User: My target is the NusG antitermination factor from Chitinophaga: MRSSMSITQQRDSKWYVLYTYPLFEKKIGRQLALIDIIHYLPVRTEVRKWSDRLKRTEVPLFPNYIFVKTNLLNKTPILSIPGVVRFVSIEGKAIPVSEDDINKIRQIEASRQDVEIESVYNTGDKIRILNGVFSGLEGELYKRSNRLRVLIKLPVIAQAVSVEISNCDIEKLA

My starting design is a 65-residue minibinder: DEEVEREFEAYARRLKAAYGDREAFERVYQEFKRAMRRRRASPKFERLIRAFMEEMEEIIREMRQ

A model of the two together, with the target as the first chain:
């Protein structure tokens, strides 16, 4: 069962987004792993004061969301996992996420830079980052508290990530 | 089950907001347990509530270490 489903799923699989109840993201990731569904939960490190000590924790980069790579014929087992609310959809049809967008998020997560979640509807000049850990990423330039940041939009979930680029070269896009 | 889902989501948001404060997190969790114990939910929501409680108790164990 496991091996035959994996082969079929890989050939026809696309990335999708699951919307989850709060604080369920990690448990759902563990459940997806148990049923051999390819998934991705991007995280960032937070330092939290717990009791009288500082503790480093990994928290979801996009709260309430986790990515899955699957064939939609395999939708029912995923929707049966406690804490999964739905596939992110427009008019009842799940919206695929490009591999390029997944790779952008992987690059952001791997950078370990200070990142923030932003509204997609912020405005500014479109730019491309030319070097450093964010090299090749394109986004909108803006200035906050005398620091330069780049807004990288994720329209499928109506969210964006902003990253500080104080040590990076940039170029304006036409 | 719409009202049960609404109440569940409200508690889940409160727990998320309290995540950095152990005493507040545990207090909200006890309130959640009492509120859910009085509910009669469908089997689907009972599984959801149980799964959530398991995850919250794991978080509490990690935070005590």
């Amino acid at each position: 069962m496991r091996s035959s489903m994996s082969i079929t799923q890989q050939r026809d699989s696309k990335w999708y987004v699951l919307y989850t109840y709060p604080l369920f993201e990690k448990k759902i990731g563990r459940q997806l792993a148990l049923i051999d569904i390819i998934h991705y939960l991007p995280v960032r490190t937070e330092v939290r004061k717990w009791s009288d000590r500082l503790k480093r924790t990994e928290v979801p980069l996009f709260p309430n969301y986790i990515f899955v790579k699957t064939n939609l014929l395999n939708k029912t087992p995923i929707l049966s996992i406690p804490g999964v609310v739905r596939f992110v959809s427009i008019e009842g049809k799940a919206i695929p996420v490009s591999e390029d967008d997944i790779n952008k998020i992987r690059q952001i997560e791997a950078s370990r830079q200070d990142v923030e979640i932003e509204s997609v509807y912020n405005t500014g000049d479109k730019i491309r980052i030319l070097n450093g850990v964010f090299s090749g990423l394109e986004g909108e330039l803006y200035k906050r508290s005398n620091r330069l940041r780049v807004l990288i939009k994720l329209p499928v979930i109506a969210q964006a990530v902003s990253v500080e680029i104080s040590n990076c070269d940039i170029e304006k896009l036409a | 089950d719409e009202e049960v889902e609404r109440e569940f989501e409200a508690y889940a948001r409160r727990l998320k907001a309290a995540y950095g404060d152990r005493e507040a997190f545990e207090r909200v969790y006890q309130e959640f347990k009492r509120a859910m114990r009085r509910r009669r939910a469908s089997p689907k929501f009972e599984r959801l509530i149980r799964a959530f409680m398991e995850e919250m108790e794991e978080i509490i164990r990690e935070m005590r270490q």

Where does it sit?

Expert: Binder helices 1 and 3 lie against a target loop running from Tyr21 to Phe24, with further contacts including the target's Lys27, Arg30, Arg48, Trp50 and Pro82. All structures and binding outcomes here are computed, not measured.

User: Tell me plainly whether Y19N with M63A helps or harms binding.

Expert: Neither, really, in the prediction. In helix 1, Asn19 hydrogen-bonds to target Arg48, where the tyrosine rests against it. In helix 3, Ala63 still touches target Trp50 but loses a backbone hydrogen bond. These changes may offset each other. The starting sequence remains the working design.

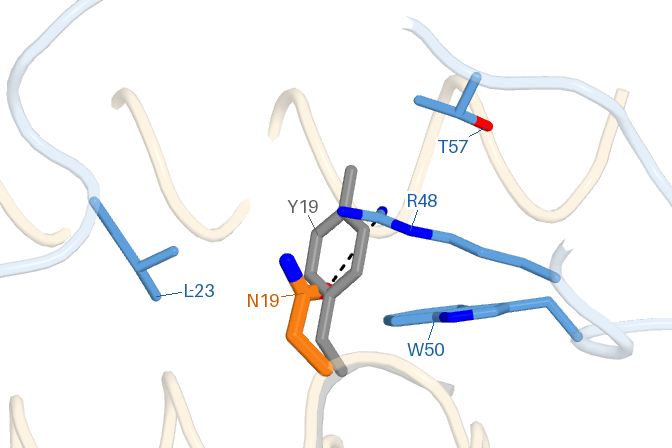
Y19N near target Leu23, Arg48, Trp50 and Thr57, with the old side chain gray, the new one orange and target residues blue. Dashes in these pictures mark polar contacts in a single prediction; only those that persist from model to model count as bonds in the text.

User: Do K16L, F52V and M63I undermine the working design or build on it?

Expert: They undermine it, with far weaker predicted binding. The original residues meet the target at Leu23 and Pro63 (Lys16), Phe24 (Phe52) and Trp50 (Met63). The variant has no reliable placement, so its contacts are unknown. Losing the aromatic ring at 52 is one possible cause.

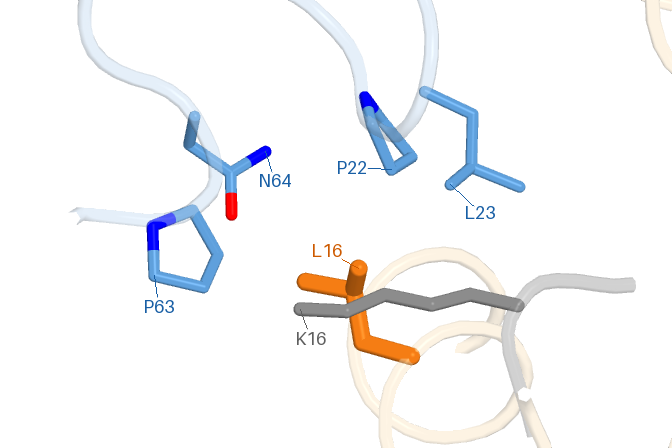
K16L with target Pro22, Leu23, Pro63 and Asn64.

User: A colleague asks whether the R13L, D21Y, A51Q variant binds better or worse. What is your view?

Expert: It is predicted to bind worse. Leu13 settles against target Pro22, loop residue Tyr21 finds no lasting partner, and Gln51 keeps alanine's contacts with target Phe24, Lys27 and Pro82 while adding a hydrogen bond to Lys27. These contacts do not explain the decline.

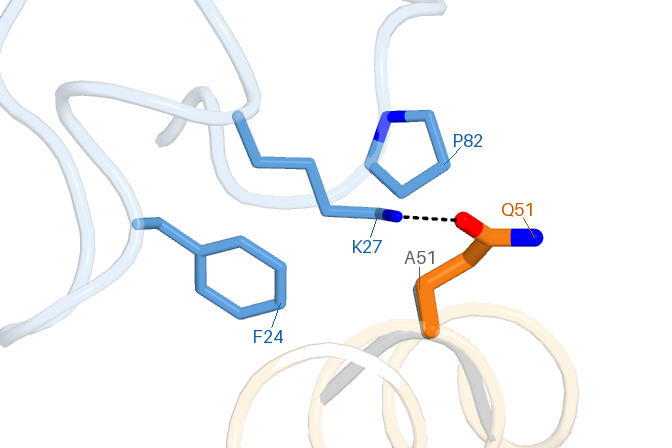
A51Q with target Phe24, Lys27 and Pro82, the old binder superimposed on the new pose.

User: How would binding shift with E9R and F25H?

Expert: It is expected to weaken sharply. In the working design, Glu9 lies against target Tyr21, and Phe25 in helix 2 grazes target Leu23. The variant cannot be placed with confidence. Either reversing the charge at 9 or putting a more polar ring at 25 could be responsible.

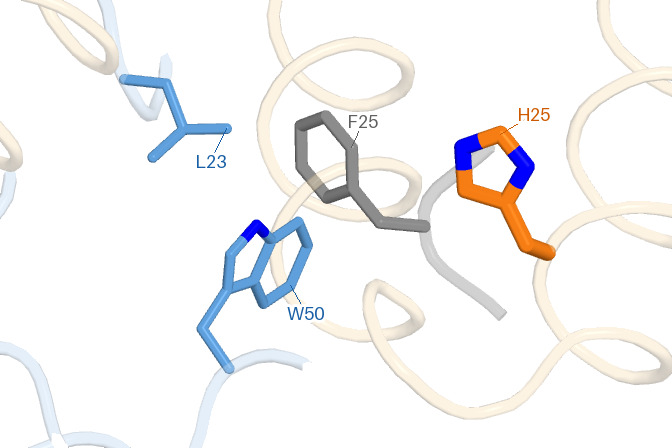
F25H with target Leu23 and Trp50, the variant superimposed on the earlier design's pose.

User: Is complex formation favoured or disfavoured by M56V with M63I?

Expert: Neither; predicted binding is about the same. The shorter Val56 loses methionine's contact with target Leu23, though binder Phe25 now meets that leucine and may compensate. Ile63 stays against target Trp50 without the backbone hydrogen bond, again suggesting that methionine is dispensable there. Neither mutation is kept.

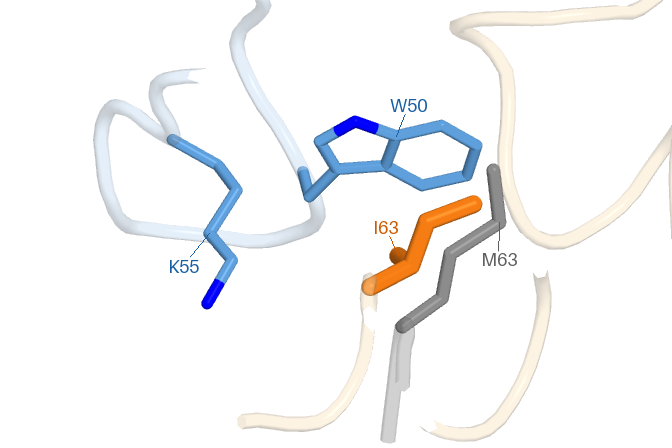
M63I with target Trp50 and Lys55.

User: Up, down, or flat: binding after D21E, F25L and F52T?

Expert: Far down, in the prediction, with no dependable pose to inspect. Binder Asp21 and Phe25 only brush the target to begin with, whereas Phe52 lies against target Phe24. A small, polar threonine probably replaces that ring poorly, although its effect is not isolated.

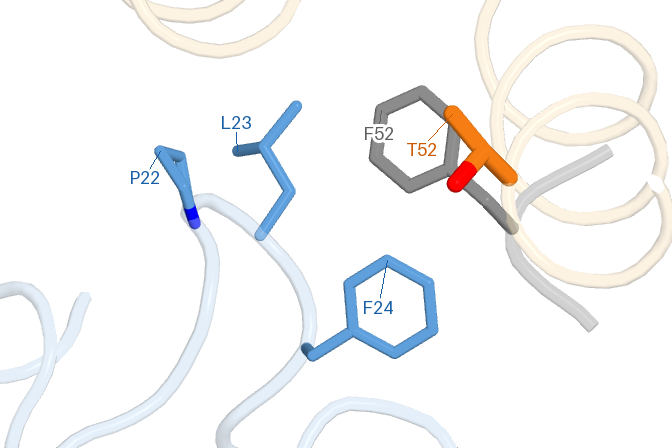
F52T with target Pro22, Leu23 and Phe24.

User: Plainly, does L48D with E62D help or harm?

Expert: It greatly harms predicted binding. Leu48 in helix 3 covers target Tyr21, Phe24 and Pro82. Aspartate keeps Pro82 and hydrogen-bonds to the Gly83 backbone but leaves both rings, and binder Glu5 loses Tyr21 too. Asp62 gains a salt bridge to target Lys55, which apparently cannot make up for a charge on that hydrophobic patch.

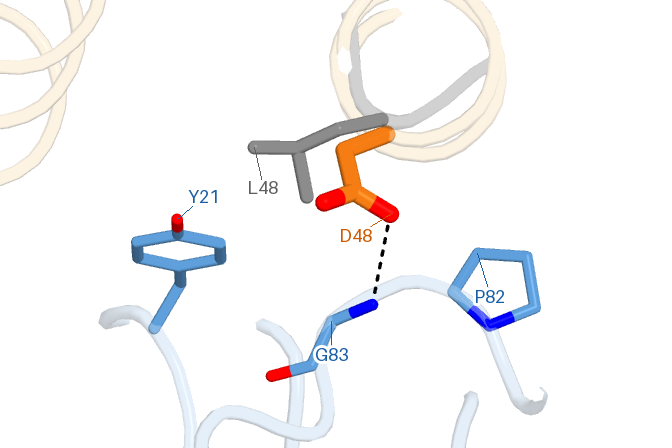
L48D with target Tyr21, Pro82 and Gly83, the old binder superimposed on the new pose.

User: Do R47E and E62K undermine the working design or build on it?

Expert: The variant keeps pace in the prediction and is not adopted. Glu47 touches target Pro82, where arginine has no stable contact. Lys62 retains the hydrogen bond to target Lys55. That bond uses the binder's backbone, which may explain why reversing the charge is tolerated.

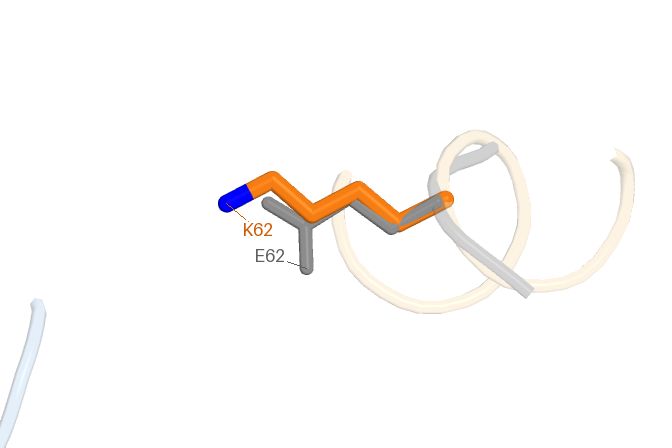
E62K, the old binder superimposed on the new pose, with no target residue near enough to draw.

User: My colleague wonders whether R13N with I59R binds more poorly or more strongly. Which is it?

Expert: More strongly, as modelled, and this becomes the working design. Asn13, like the arginine it replaces, only skims target Pro22. Ile59 in helix 3 has no steady partner, but Arg59 lies along target Leu23 and hydrogen-bonds to its backbone. Arginine's long reach and polar tip plausibly supply the gain, though the mutations are not tested apart. Binder Lys16 also bonds to target Asn64, but it does so in unimproved variants too.

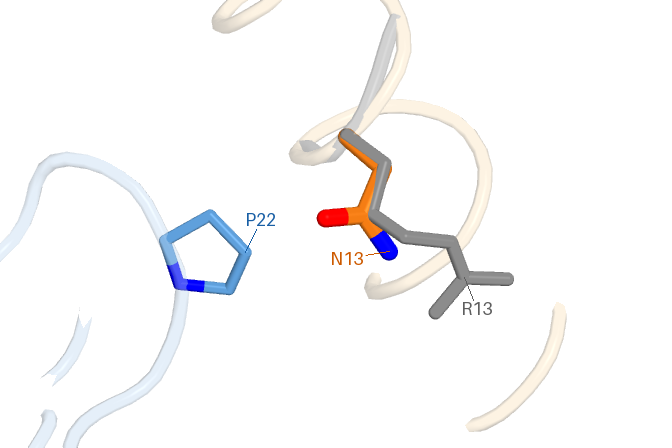
R13N with target Pro22, the old binder superimposed on the new pose.

User: How would binding shift with G20H, R47V and A51L?

Expert: It is predicted to weaken greatly. His20 reaches from the binder's loop to target Glu46, Arg48 and Thr57, where glycine hardly engages the target. Position 47 stays out of contact, and Leu51 loses alanine's contact with target Phe24. Binder Glu54 also loses its salt bridge to target Lys27, and Arg59 lets go of Leu23. The loop's gains may come at helix 3's expense.

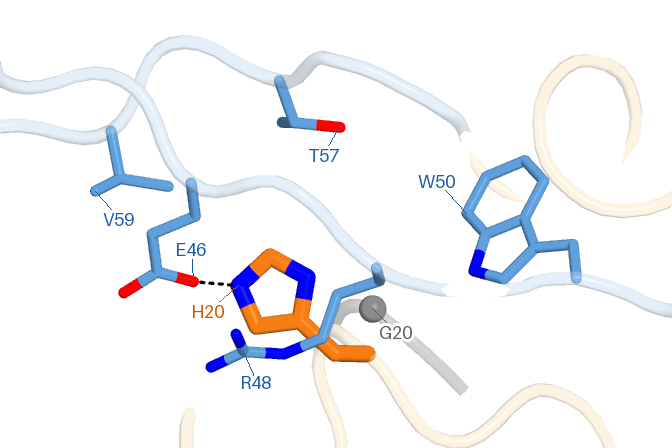
G20H with target Glu46, Arg48, Trp50, Thr57 and Val59.

User: Do E5V, F52L and E62W favour or disfavour the complex?

Expert: They strongly disfavour it, by prediction. Val5 touches target Tyr21 without glutamate's hydrogen bond. Leu52 keeps target Phe24 and adds Leu23, while Trp62 turns a glancing contact into packing against target Lys55 and Thr57. However, binder Lys16 loses its bond to Asn64 and Arg59 its packing against Leu23. Those losses, or the missing ring at 52, may outweigh the additions.

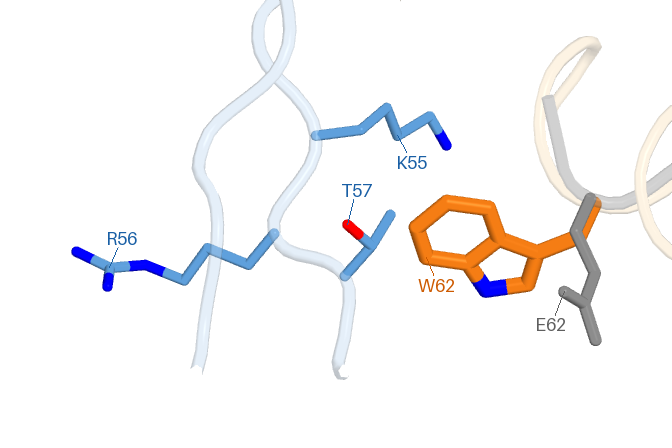
E62W with target Lys55, Arg56 and Thr57.

User: Up, down, or flat after F52Y and M53S?

Expert: Flat, as computed, so the working design stands. Tyr52 preserves the ring contact with target Phe24 and adds a hydrogen bond to the target's Pro22 backbone. Position 53 stays off the interface. Elsewhere, contacts are traded, possibly cancelling any benefit: binder Tyr19 gains target Leu23 and Arg48, while Glu5, Phe8 and Lys16 each lose some packing.

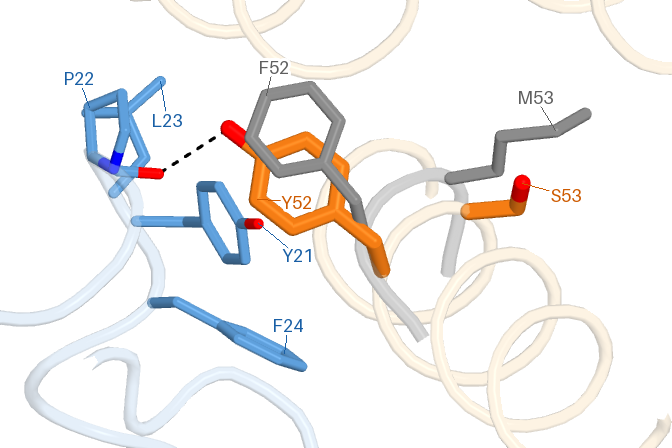
F52Y and M53S with target Tyr21, Pro22, Leu23 and Phe24.

User: Tell me whether L48F, A51I and E62D help or harm.

Expert: They harm predicted binding. Phe48 keeps leucine's partners and adds target Gly83, Ile51 loses target Lys27, and position 62 remains marginal. Binder Glu5 and Phe8 lose target Tyr21 and Phe24 respectively, though other contacts form. Extra bulk at 48 and 51 may shift the fit, but the cause is unclear.

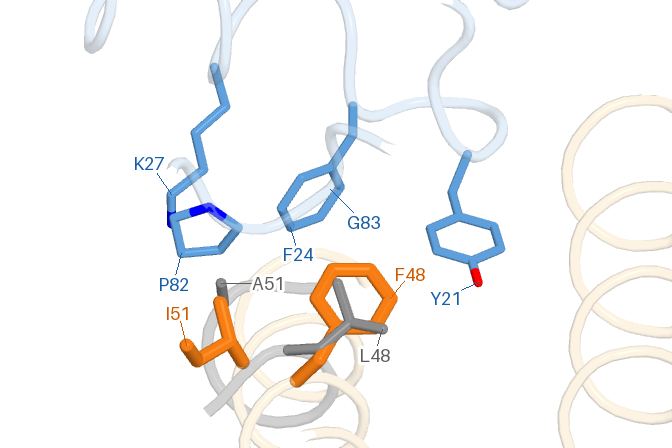
L48F and A51I with target Tyr21, Phe24, Lys27, Pro82 and Gly83.

User: Do G20H, A51L and F52Y undermine the working design or build on it?

Expert: They build on it, with stronger predicted binding, and all three are carried forward. His20 rests against target Arg48, which glycine only grazes. Leu51 keeps just Pro82 of alanine's partners, and Tyr52 holds target Phe24 while bonding to the Pro22 backbone. Binder Tyr19 and Arg22 now engage target Trp50, although Glu5 loses Tyr21 and Phe8 loses Phe24. Each mutation also appears in an earlier, unimproved variant, so the benefit seems to depend on the combination.

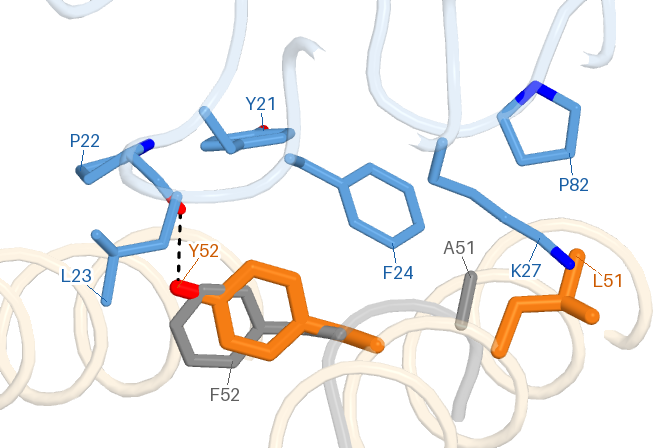
F52Y and A51L with target Tyr21 through Phe24, Lys27 and Pro82.

User: My colleague asks how E9A with R22L compares with that design. What do you think?

Expert: It is expected to bind more poorly. Ala9 gives up glutamate's contact with target Tyr21, and Leu22 in helix 2 gives up arginine's with target Trp50. Binder Tyr19 also loses its bond to Trp50, and Arg59 releases target Leu23. New packing elsewhere apparently falls short of replacing these.

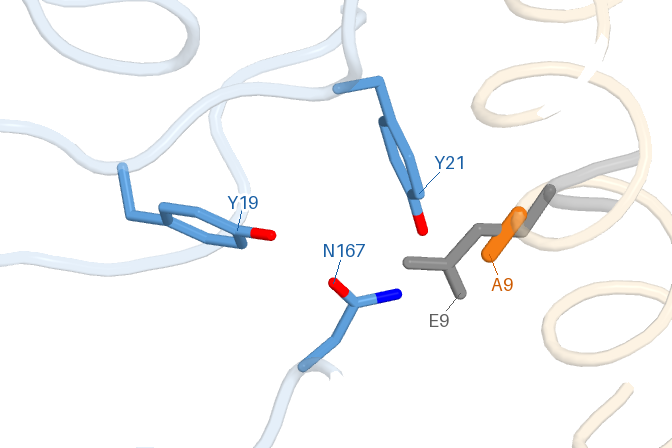
E9A with target Tyr19, Tyr21 and Asn167.

User: Up, down, or flat after E9A, E46K and R47V?

Expert: Flat, in the prediction, and nothing is adopted. Ala9 retains only a faint contact with target Tyr21, Lys46 stays off the interface, and Val47 loses arginine's light touch on target Pro82. Since E9A is tolerated here, R22L is the likelier cause of the previous decline.

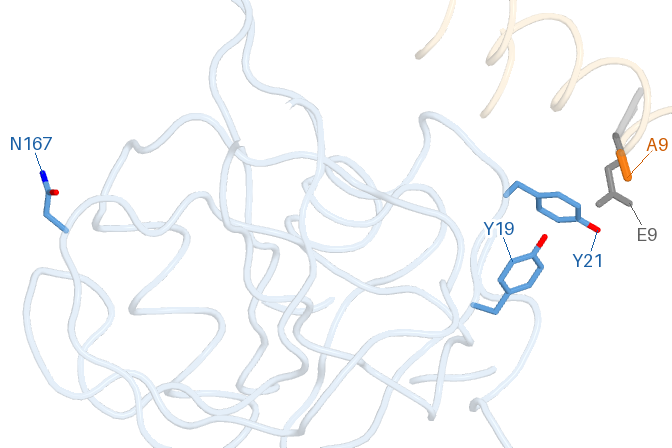
E9A beside the target's Tyr19, Tyr21 and Asn167.

User: Which design is best overall?

Expert: The one carrying R13N, G20H, A51L, F52Y and I59R: DEEVEREFEAYANRLKAAYHDREAFERVYQEFKRAMRRRRASPKFERLIRLYMEEMEERIREMRQ

It is predicted to bind better than the start, and its interface is modelled with confidence.

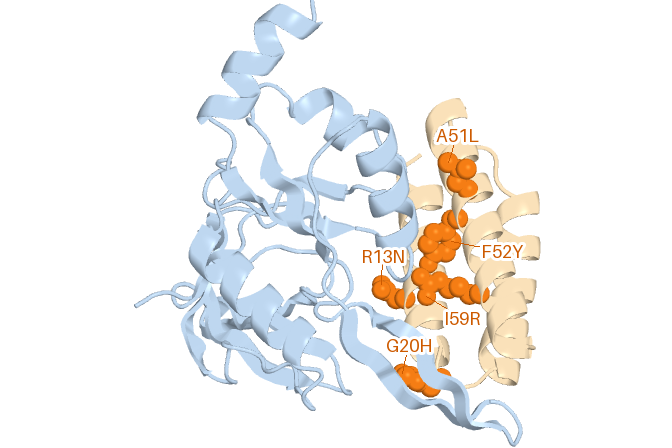
The whole final complex, target pale blue and binder pale orange, with side chains that differ from the start as orange spheres.

User: What does this target want from a binder?

Expert: The predictions favour hydrophobic cover over the target's Tyr21 to Phe24 loop and Pro82, supplied by binder Phe8, Ala12, Phe25, Leu48, Leu51 and an aromatic ring at 52. They also favour side chains that pack while reaching that loop's backbone: Tyr52 bonds to Pro22, and Arg59 to Leu23. Around this centre, long charged residues fit, with binder Lys16 bonding to target Asn64 and Glu55 pairing with target Arg30. Binder Tyr19, His20 and Arg22 engage the target's Arg48 and Trp50, though His20, Leu51 and Tyr52 improve the prediction only as a set among these variants.

The predictions argue against aspartate at 48, leucine at 22, replacing Phe25, or a nonaromatic residue at 52, with the caution that each comes from variants carrying several mutations. Binder positions 46, 47, 53 and 63 appear more forgiving. Added contacts do not reliably improve predicted binding, so weigh each against what the rest of the interface loses.